Mutational analysis of a minibinder against an ASCH domain protein

The surface covered by the binder lay on an ASCH domain-containing protein from Alphaproteobacteria. It comprised the N-terminal strand and nearby strands, an arginine-rich loop, and a second loop of uncharged residues. The binder was a largely helical, 79-residue miniprotein. All structures, and all gains, losses and ties, were estimated by computation rather than measured.

Target sequence: MVAYSFTPRFEVPILEGRKTRTIRAIGRRRHARPGEELQLYVGMQTSACRLLARRSCSSVVPVRLVFGTAGLAELFEVDGAPIAPAAMEAFARADGFEDTGDMARFWFATHAKRGTAVVDFAGLMVSWA

Starting binder sequence: EDEYFEFEDEEEEEAAVALFEIMDEFGYDVHDPEVYARVKKDAKVRSKLLKLLDEDEDEEELNKLIDRIIERYAKLFRQ

Structure prediction before any mutation:
Amino acid sequence: MVAYSFTPRFEVPILEGRKTRTIRAIGRRRHARPGEELQLYVGMQTSACRLLARRSCSSVVPVRLVFGTAGLAELFEVDGAPIAPAAMEAFARADGFEDTGDMARFWFATHAKRGTAVVDFAGLMVSWA
Amino acid sequence: EDEYFEFEDEEEEEAAVALFEIMDEFGYDVHDPEVYARVKKDAKVRSKLLKLLDEDEDEEELNKLIDRIIERYAKLFRQ
């Protein structure tokens, strides 16, 4: 089994079944494999920590997200293939965001370094639906 | 906080995640501050944590990390 932590904003999207995956950096920690149980927590490093749900991992694929300085979603690649620009809004909503602008603001707030004009993120998309 | 919830470093994240996974496996309630004293002394829990966190590392340093994470969560949930 593998535990994942989320901010409170994703609680409702997860429980309603709208958010069905999480995008994580590749690093030292182990990520789930298809068929493993996922423990989905809110605020695992906070006093408000709680277990939202247990889900079954359905897939794990590489992902790349590129956002520009103006908060524009420039490129989403899933499993090595870019998705069509017309599909980017649906991709953002399936990740629990209102739209690609909301997603871009989130990614810039968490990943932009001082003096950085672009967020170019590579990681894993861990899905449970 | 967000989908890319980052710990201060990768070792801290790995240890915290492993602690929650193993505590759940052994039936400990991770939200109960009172269980962490027992968890700290539970040889079966600690043995599994050491194996999960990488046997190539210095066991003494891993045990210090485990102690810090357990104490951090005990203190956090007592608030």
């Amino acid at each position: 089994m593998v535990a994942y932590s989320f901010t409170p904003r994703f609680e409702v999207p997860i429980l309603e079944g709208r958010k069905t995956r999480t995008i994580r950096a590749i690093g030292r920690r182990r990520h789930a494999r298809p068929g493993e149980e996922l423990q989905l927590y809110v605020g695992m490093q906070t006093s408000a920590c709680r277990l939202l749900a247990r889900r079954s991992c359905s897939s794990v694929v590489p992902v790349r997200l590129v956002f520009g300085t103006a908060g524009l979603a420039e490129l989403f690649e899933v499993d090595g293939a870019p998705i069509a620009p017309a599909a980017m809004e649906a991709f953002a909503r399936a990740d629990g965001f209102e739209d690609t602008g909301d997603m871009a603001r989130f990614w810039f707030a968490t990943h932009a370094k001082r003096g950085t004009a672009v967020v170019d993120f590579a990681g894993l998309m861990v899905s449970w639906a | 906080e967000d989908e890319y919830f980052e710990f201060e470093d990768e070792e801290e994240e790995e240890a915290a995640v492993a602690l929650f996974e193993i505590m759940d496996e052994f039936g400990y309630d991770v939200h109960d501050p009172e269980v962490y004293a027992r968890v700290k002394k539970d040889a079966k829990v600690r043995s599994k944590l050491l194996k999960l966190l990488d046997e190539d590392e210095d066991e003494e340093e891993l045990n210090k990390l485990i102690d810090r994470i357990i104490e951090r969560y005990a203190k956090l949930f007592r608030q």

Each trial mutated the best design so far, termed the parent sequence, and was compared with it.

In the first trial, E10K was predicted to underperform the parent sequence. E10, in the binder's first helix, had rested against target R28 and hydrogen-bonded to its backbone. The variant could not be placed reliably, perhaps because the arginine-rich loop repelled the lysine.

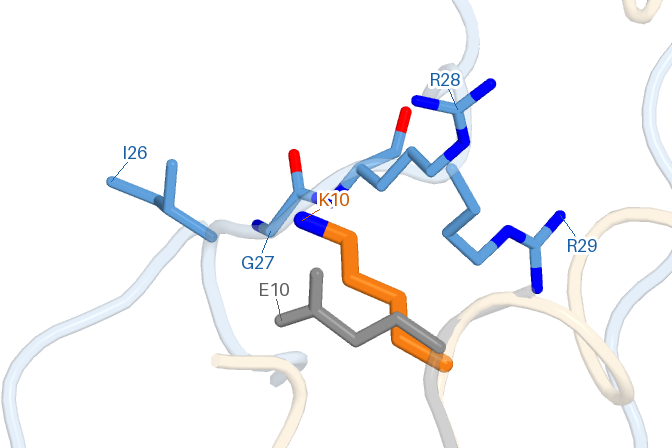
E10K overlaid on the parent pose near target I26, G27, R28 and R29, with the old side chain gray, the new one orange and target residues blue. Throughout, dashed lines are the polar contacts of just the one model drawn; the description keeps to bonds found in a majority of the models.

Owing to E14D, the modelled interaction was undermined. E14, one helical turn along, had lain against target R28 and R29 and formed a salt bridge with R28. No dependable pose emerged. Aspartate keeps the charge but is one carbon shorter, which suggested that reach mattered.

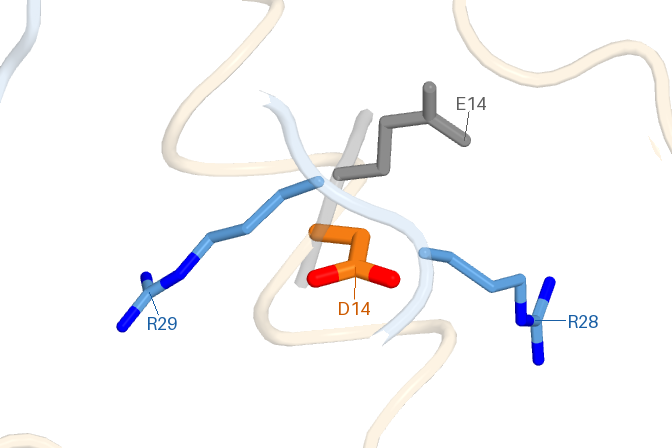
E14D beside target R28 and R29.

When the binder took on E11D and F20H, the result was a large predicted loss of binding. In the first helix, E11 had only grazed target R28, whereas F20 had packed against target Y41, M44 and C49. A polar histidine plausibly suited this hydrophobic patch poorly, but the pose was uncertain and neither mutation was tested alone.

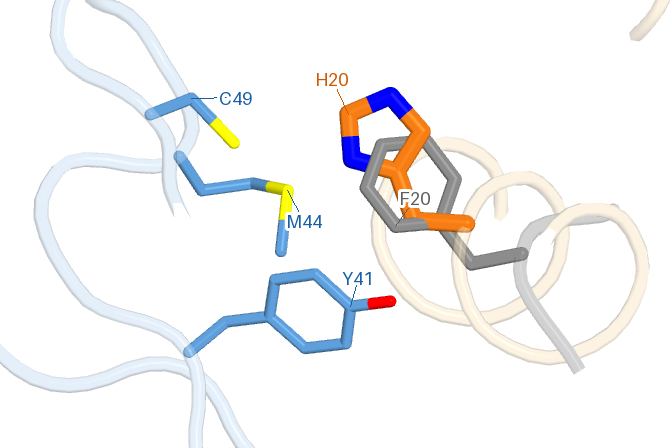
F20H beside target Y41, M44 and C49.

The E25M variant, modelled with the target, appeared to be a much weaker binder. E25, also in the first helix, had scarcely reached target M1, and the variant had no well-defined pose. So slight a contact did not explain the loss.

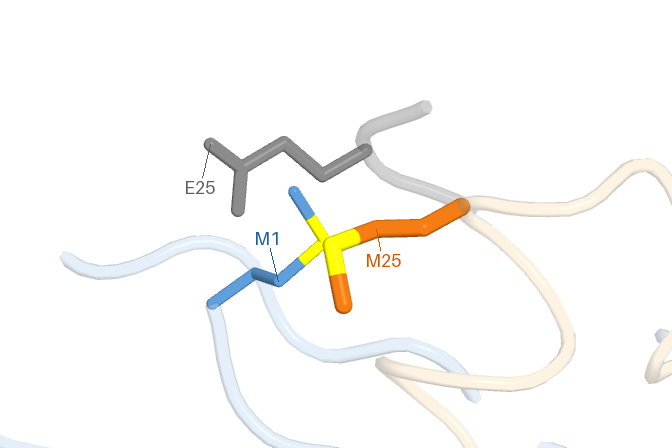
E25M overlaid on the parent pose near target M1.

With E57A, the predicted affinity fell. Alanine could not replace the salt bridge between this binder loop position and target R28, and offered little surface for packing instead. The complex was poorly defined, and the starting design remained the parent sequence.

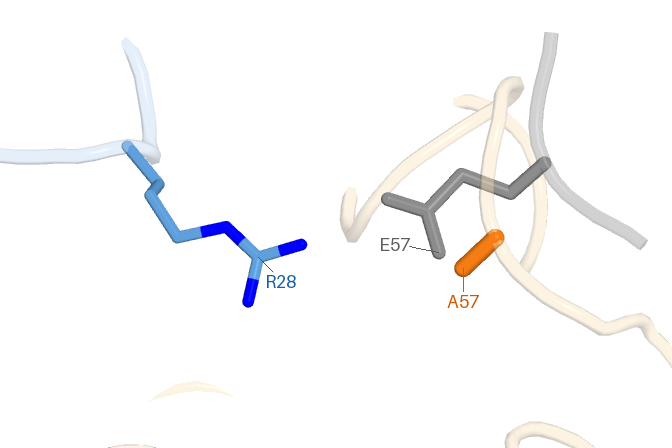
E57A beside target R28.

In the sixth trial, the pair E21Q and K41A was predicted to outperform the parent sequence. E21, in the first helix, had contacted target M1 and V2 and hydrogen-bonded to the A3 backbone. Q21 packed against all three and hydrogen-bonded to the M1 and A3 backbones and to target R29. An amide can donate as well as accept hydrogen bonds, which may have suited the exposed backbone. Position 41, in the binder's second helix, made no stable target contact in either form, although an indirect effect could not be excluded.

The pose also shifted. Binder E3 and F5 gained backbone hydrogen bonds with target S47 and Q45, respectively, and binder Y4 met target T46, while binder E10, E13 and E14 lost contacts with the arginine-rich loop. Both mutations were carried forward.

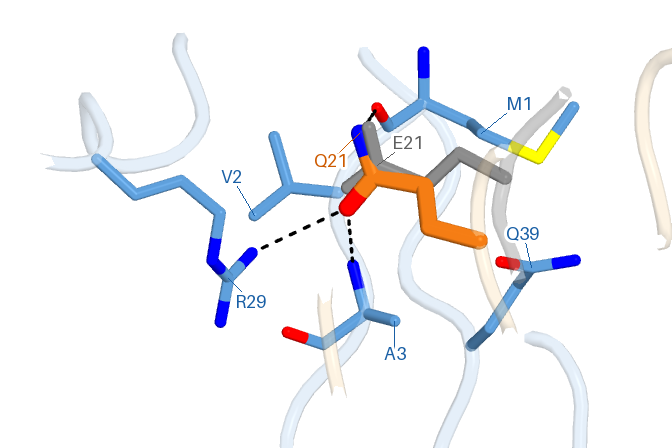
E21Q among target M1, V2, A3, R29 and Q39.

Due to E10Q and L53F together, the computed interaction was reinforced. Binder position 10, by then lacking a stable partner, came to rest on target A25 and hydrogen-bonded to its backbone. In a binder loop, L53 had only brushed target R28, whereas F53 lay against R28 and R29, as aromatic rings often do with arginines. Either mutation could have supplied the gain, and both were retained.

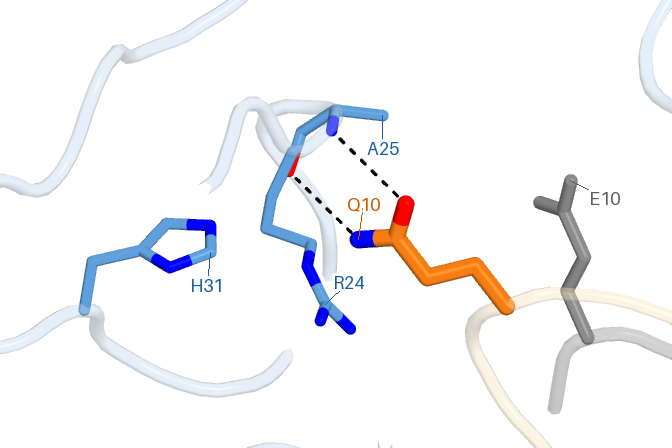
E10Q near target R24, A25 and H31.

Once the binder took on E57Y, the result was an improvement in predicted binding. The tyrosine gave up the salt bridge with target R28 but still packed against it. Given the earlier loss with alanine, a large ring seemed able to more than replace the charge where a methyl group could not. Elsewhere, binder E14 regained a salt bridge with target R29, and binder Q10 lost its hold on target A25. E57Y joined the parent sequence.

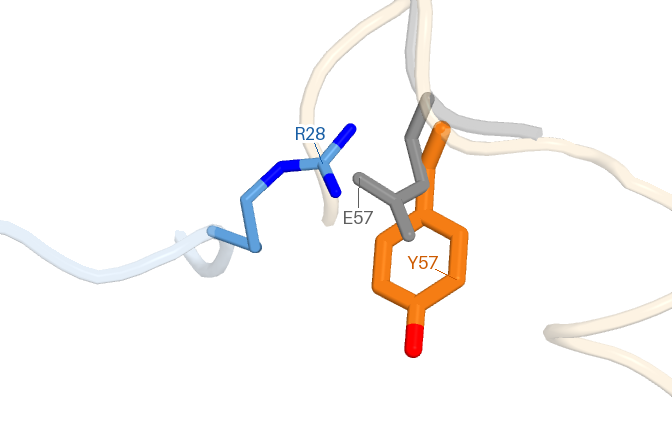
E57Y beside target R28.

Modelled in complex, the V17E variant seemed a far weaker binder. V17, in the first helix, had nestled against target A3, Y4, S5 and Y41. No reliable pose was found, possibly reflecting the cost of burying a carboxylate against these strands.

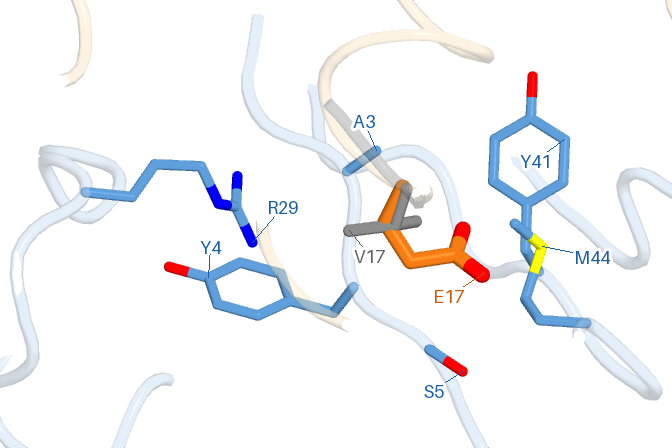
V17E overlaid on the parent pose among target A3, Y4, S5, R29, Y41 and M44.

With Y57F, the expected affinity stayed about where it was. Phenylalanine packed against target R28 as tyrosine had, implying that the ring mattered more than the hydroxyl. That arginine also exchanged a salt bridge with binder D56 for one with E11. The parent sequence kept Y57.

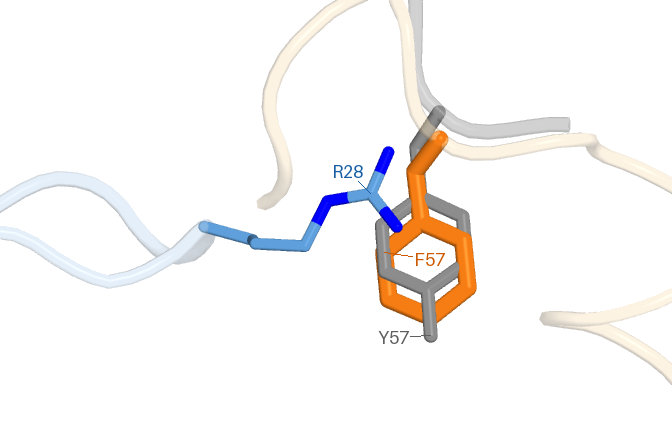
Y57F beside target R28.

In the eleventh trial, F7L with V17E was computed to underperform the parent sequence. F7, in the binder's N-terminal loop, had rested on target M44 and Q45, but L7 found no lasting contact. In a shifted pose, binder E17 formed salt bridges with target R24 and R29 and hydrogen-bonded to the S5 backbone, while binder residues 3 to 5 lost contacts with target Q45 to S47. The new ion pairs apparently did not compensate, although the two mutations' shares were unresolved.

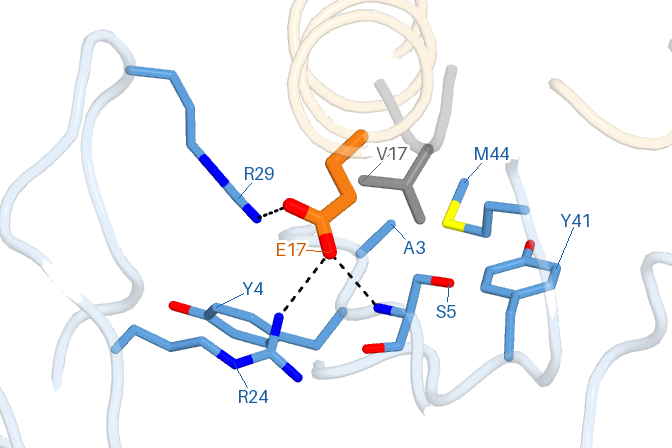
V17E among target A3, Y4, S5, R24, R29, Y41 and M44.

Because of Y4S, the predicted interaction was severely undermined. Binder Y4, in the N-terminal loop, had packed against target T46, whereas serine hardly reached Q45 or T46. Binder F5 lost a hydrogen bond to target Q45, and binder L52 and F53 lost contacts with the arginine-rich loop, suggesting that the ring helped seat the wider interface.

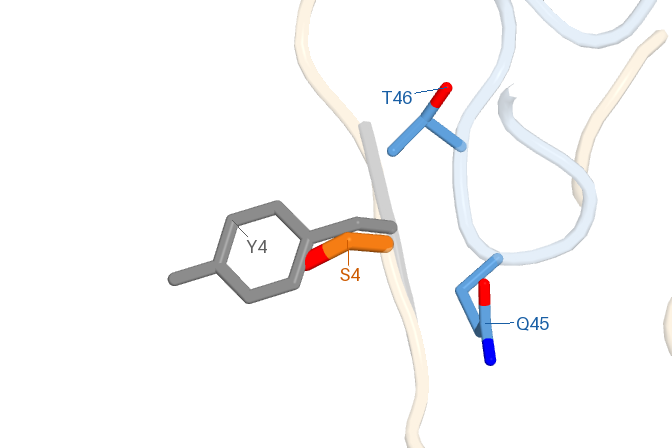
Binder Y4S near target Q45 and T46.

When the binder acquired E14Q and F20I, the result was a loss of computed binding. Q14 still touched target R29 but lacked the salt bridge. I20 met the same target residues as F20, namely Y41, M44 and C49, while binder Q21 lost its hydrogen bond to target M1. The missing charge, a poorer fit of the branched side chain, or both may have been responsible.

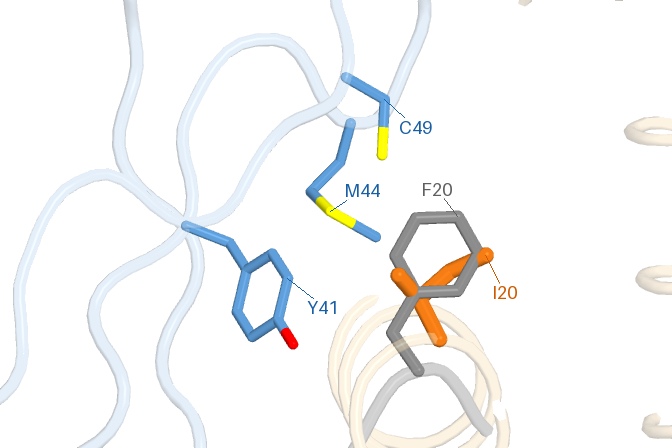
F20I beside target Y41, M44 and C49.

The modelled L52I variant seemed much the same as a binder. This third-helix position kept its backbone hydrogen bond with target R30, which requires no particular side chain. Isoleucine added packing against target R29, while binder D56 lost its salt bridge with target R28. The mutation was not adopted.

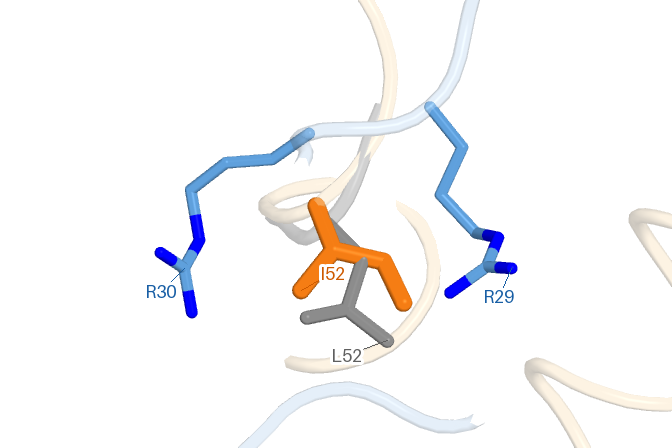
L52I beside target R29 and R30.

With D2V and E3K, the predicted affinity fell sharply. In the binder's N-terminal loop, D2 had made no consistent contact, and E3 had bonded to target S47 only backbone to backbone. The variant could not be positioned with confidence. Reduced negative charge near a basic target may have contributed, but the contacts alone did not account for the result.

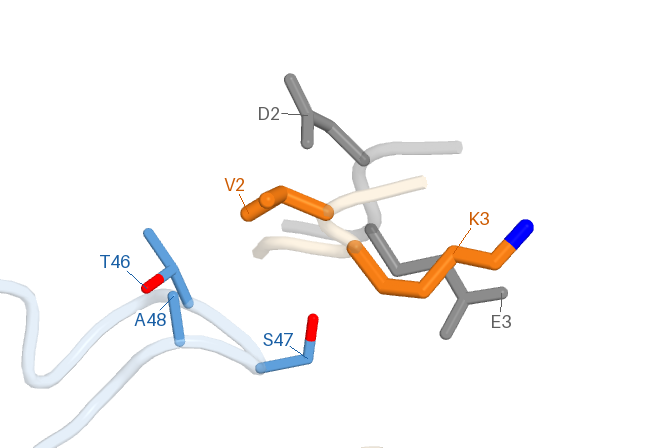
E3K and D2V near target T46, S47 and A48.

In the sixteenth trial, Q10M with Y73F was predicted to fall far short of the parent sequence. Binder Q10 had only skimmed target A25, and M10 had no regular partner. Y73, in the binder's fourth helix, had hydrogen-bonded to the backbone of target M44, whereas F73 made only marginal contact with M44 and C49. The missing hydroxyl was the likelier cause, though it was not isolated.

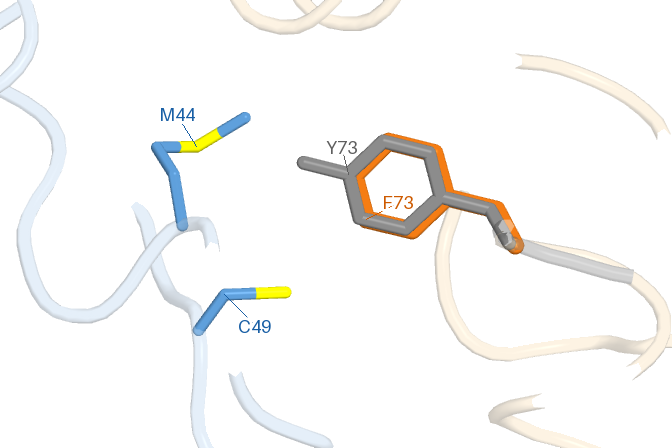
Y73F beside target M44 and C49.

The best design overall was that of the eighth trial, carrying E10Q, E21Q, K41A, L53F and E57Y. It was predicted to bind far better than the starting design, through a confidently modelled interface.

Final binder sequence: EDEYFEFEDQEEEEAAVALFQIMDEFGYDVHDPEVYARVKADAKVRSKLLKLFDEDYDEEELNKLIDRIIERYAKLFRQ

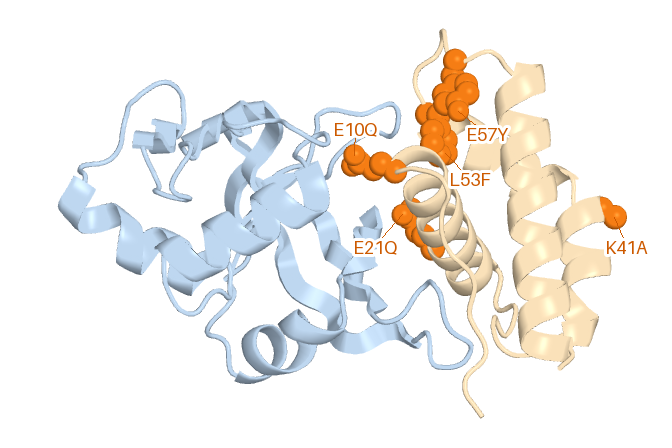
The final complex, with the target pale blue, the binder pale orange and side chains differing from the start as orange spheres.

Against the target's strands, the predictions favored a binder with a compact hydrophobic residue at 17, phenylalanine at 20 and probably an amide at 21, alongside D24, which paired with target R54. At the arginine-rich loop they favored an aromatic ring at binder position 57 and possibly 53, with a full-length glutamate at 14, while binder D54 and D56 supplied further salt bridges. Along target M44 to C49, the preferred binder combined backbone hydrogen bonds from positions 3, 5 and 31, packing from Y4, F7, L76 and F77, and a tyrosine hydroxyl at 73.

The predictions disfavored a carboxylate at binder position 17, small side chains at 4 or 57, aspartate at 14, lysine at 10 and, for unclear reasons, methionine at 25. Paired mutations also argued, less directly, against replacing the binder's F20, Y73 or acidic N-terminal residues.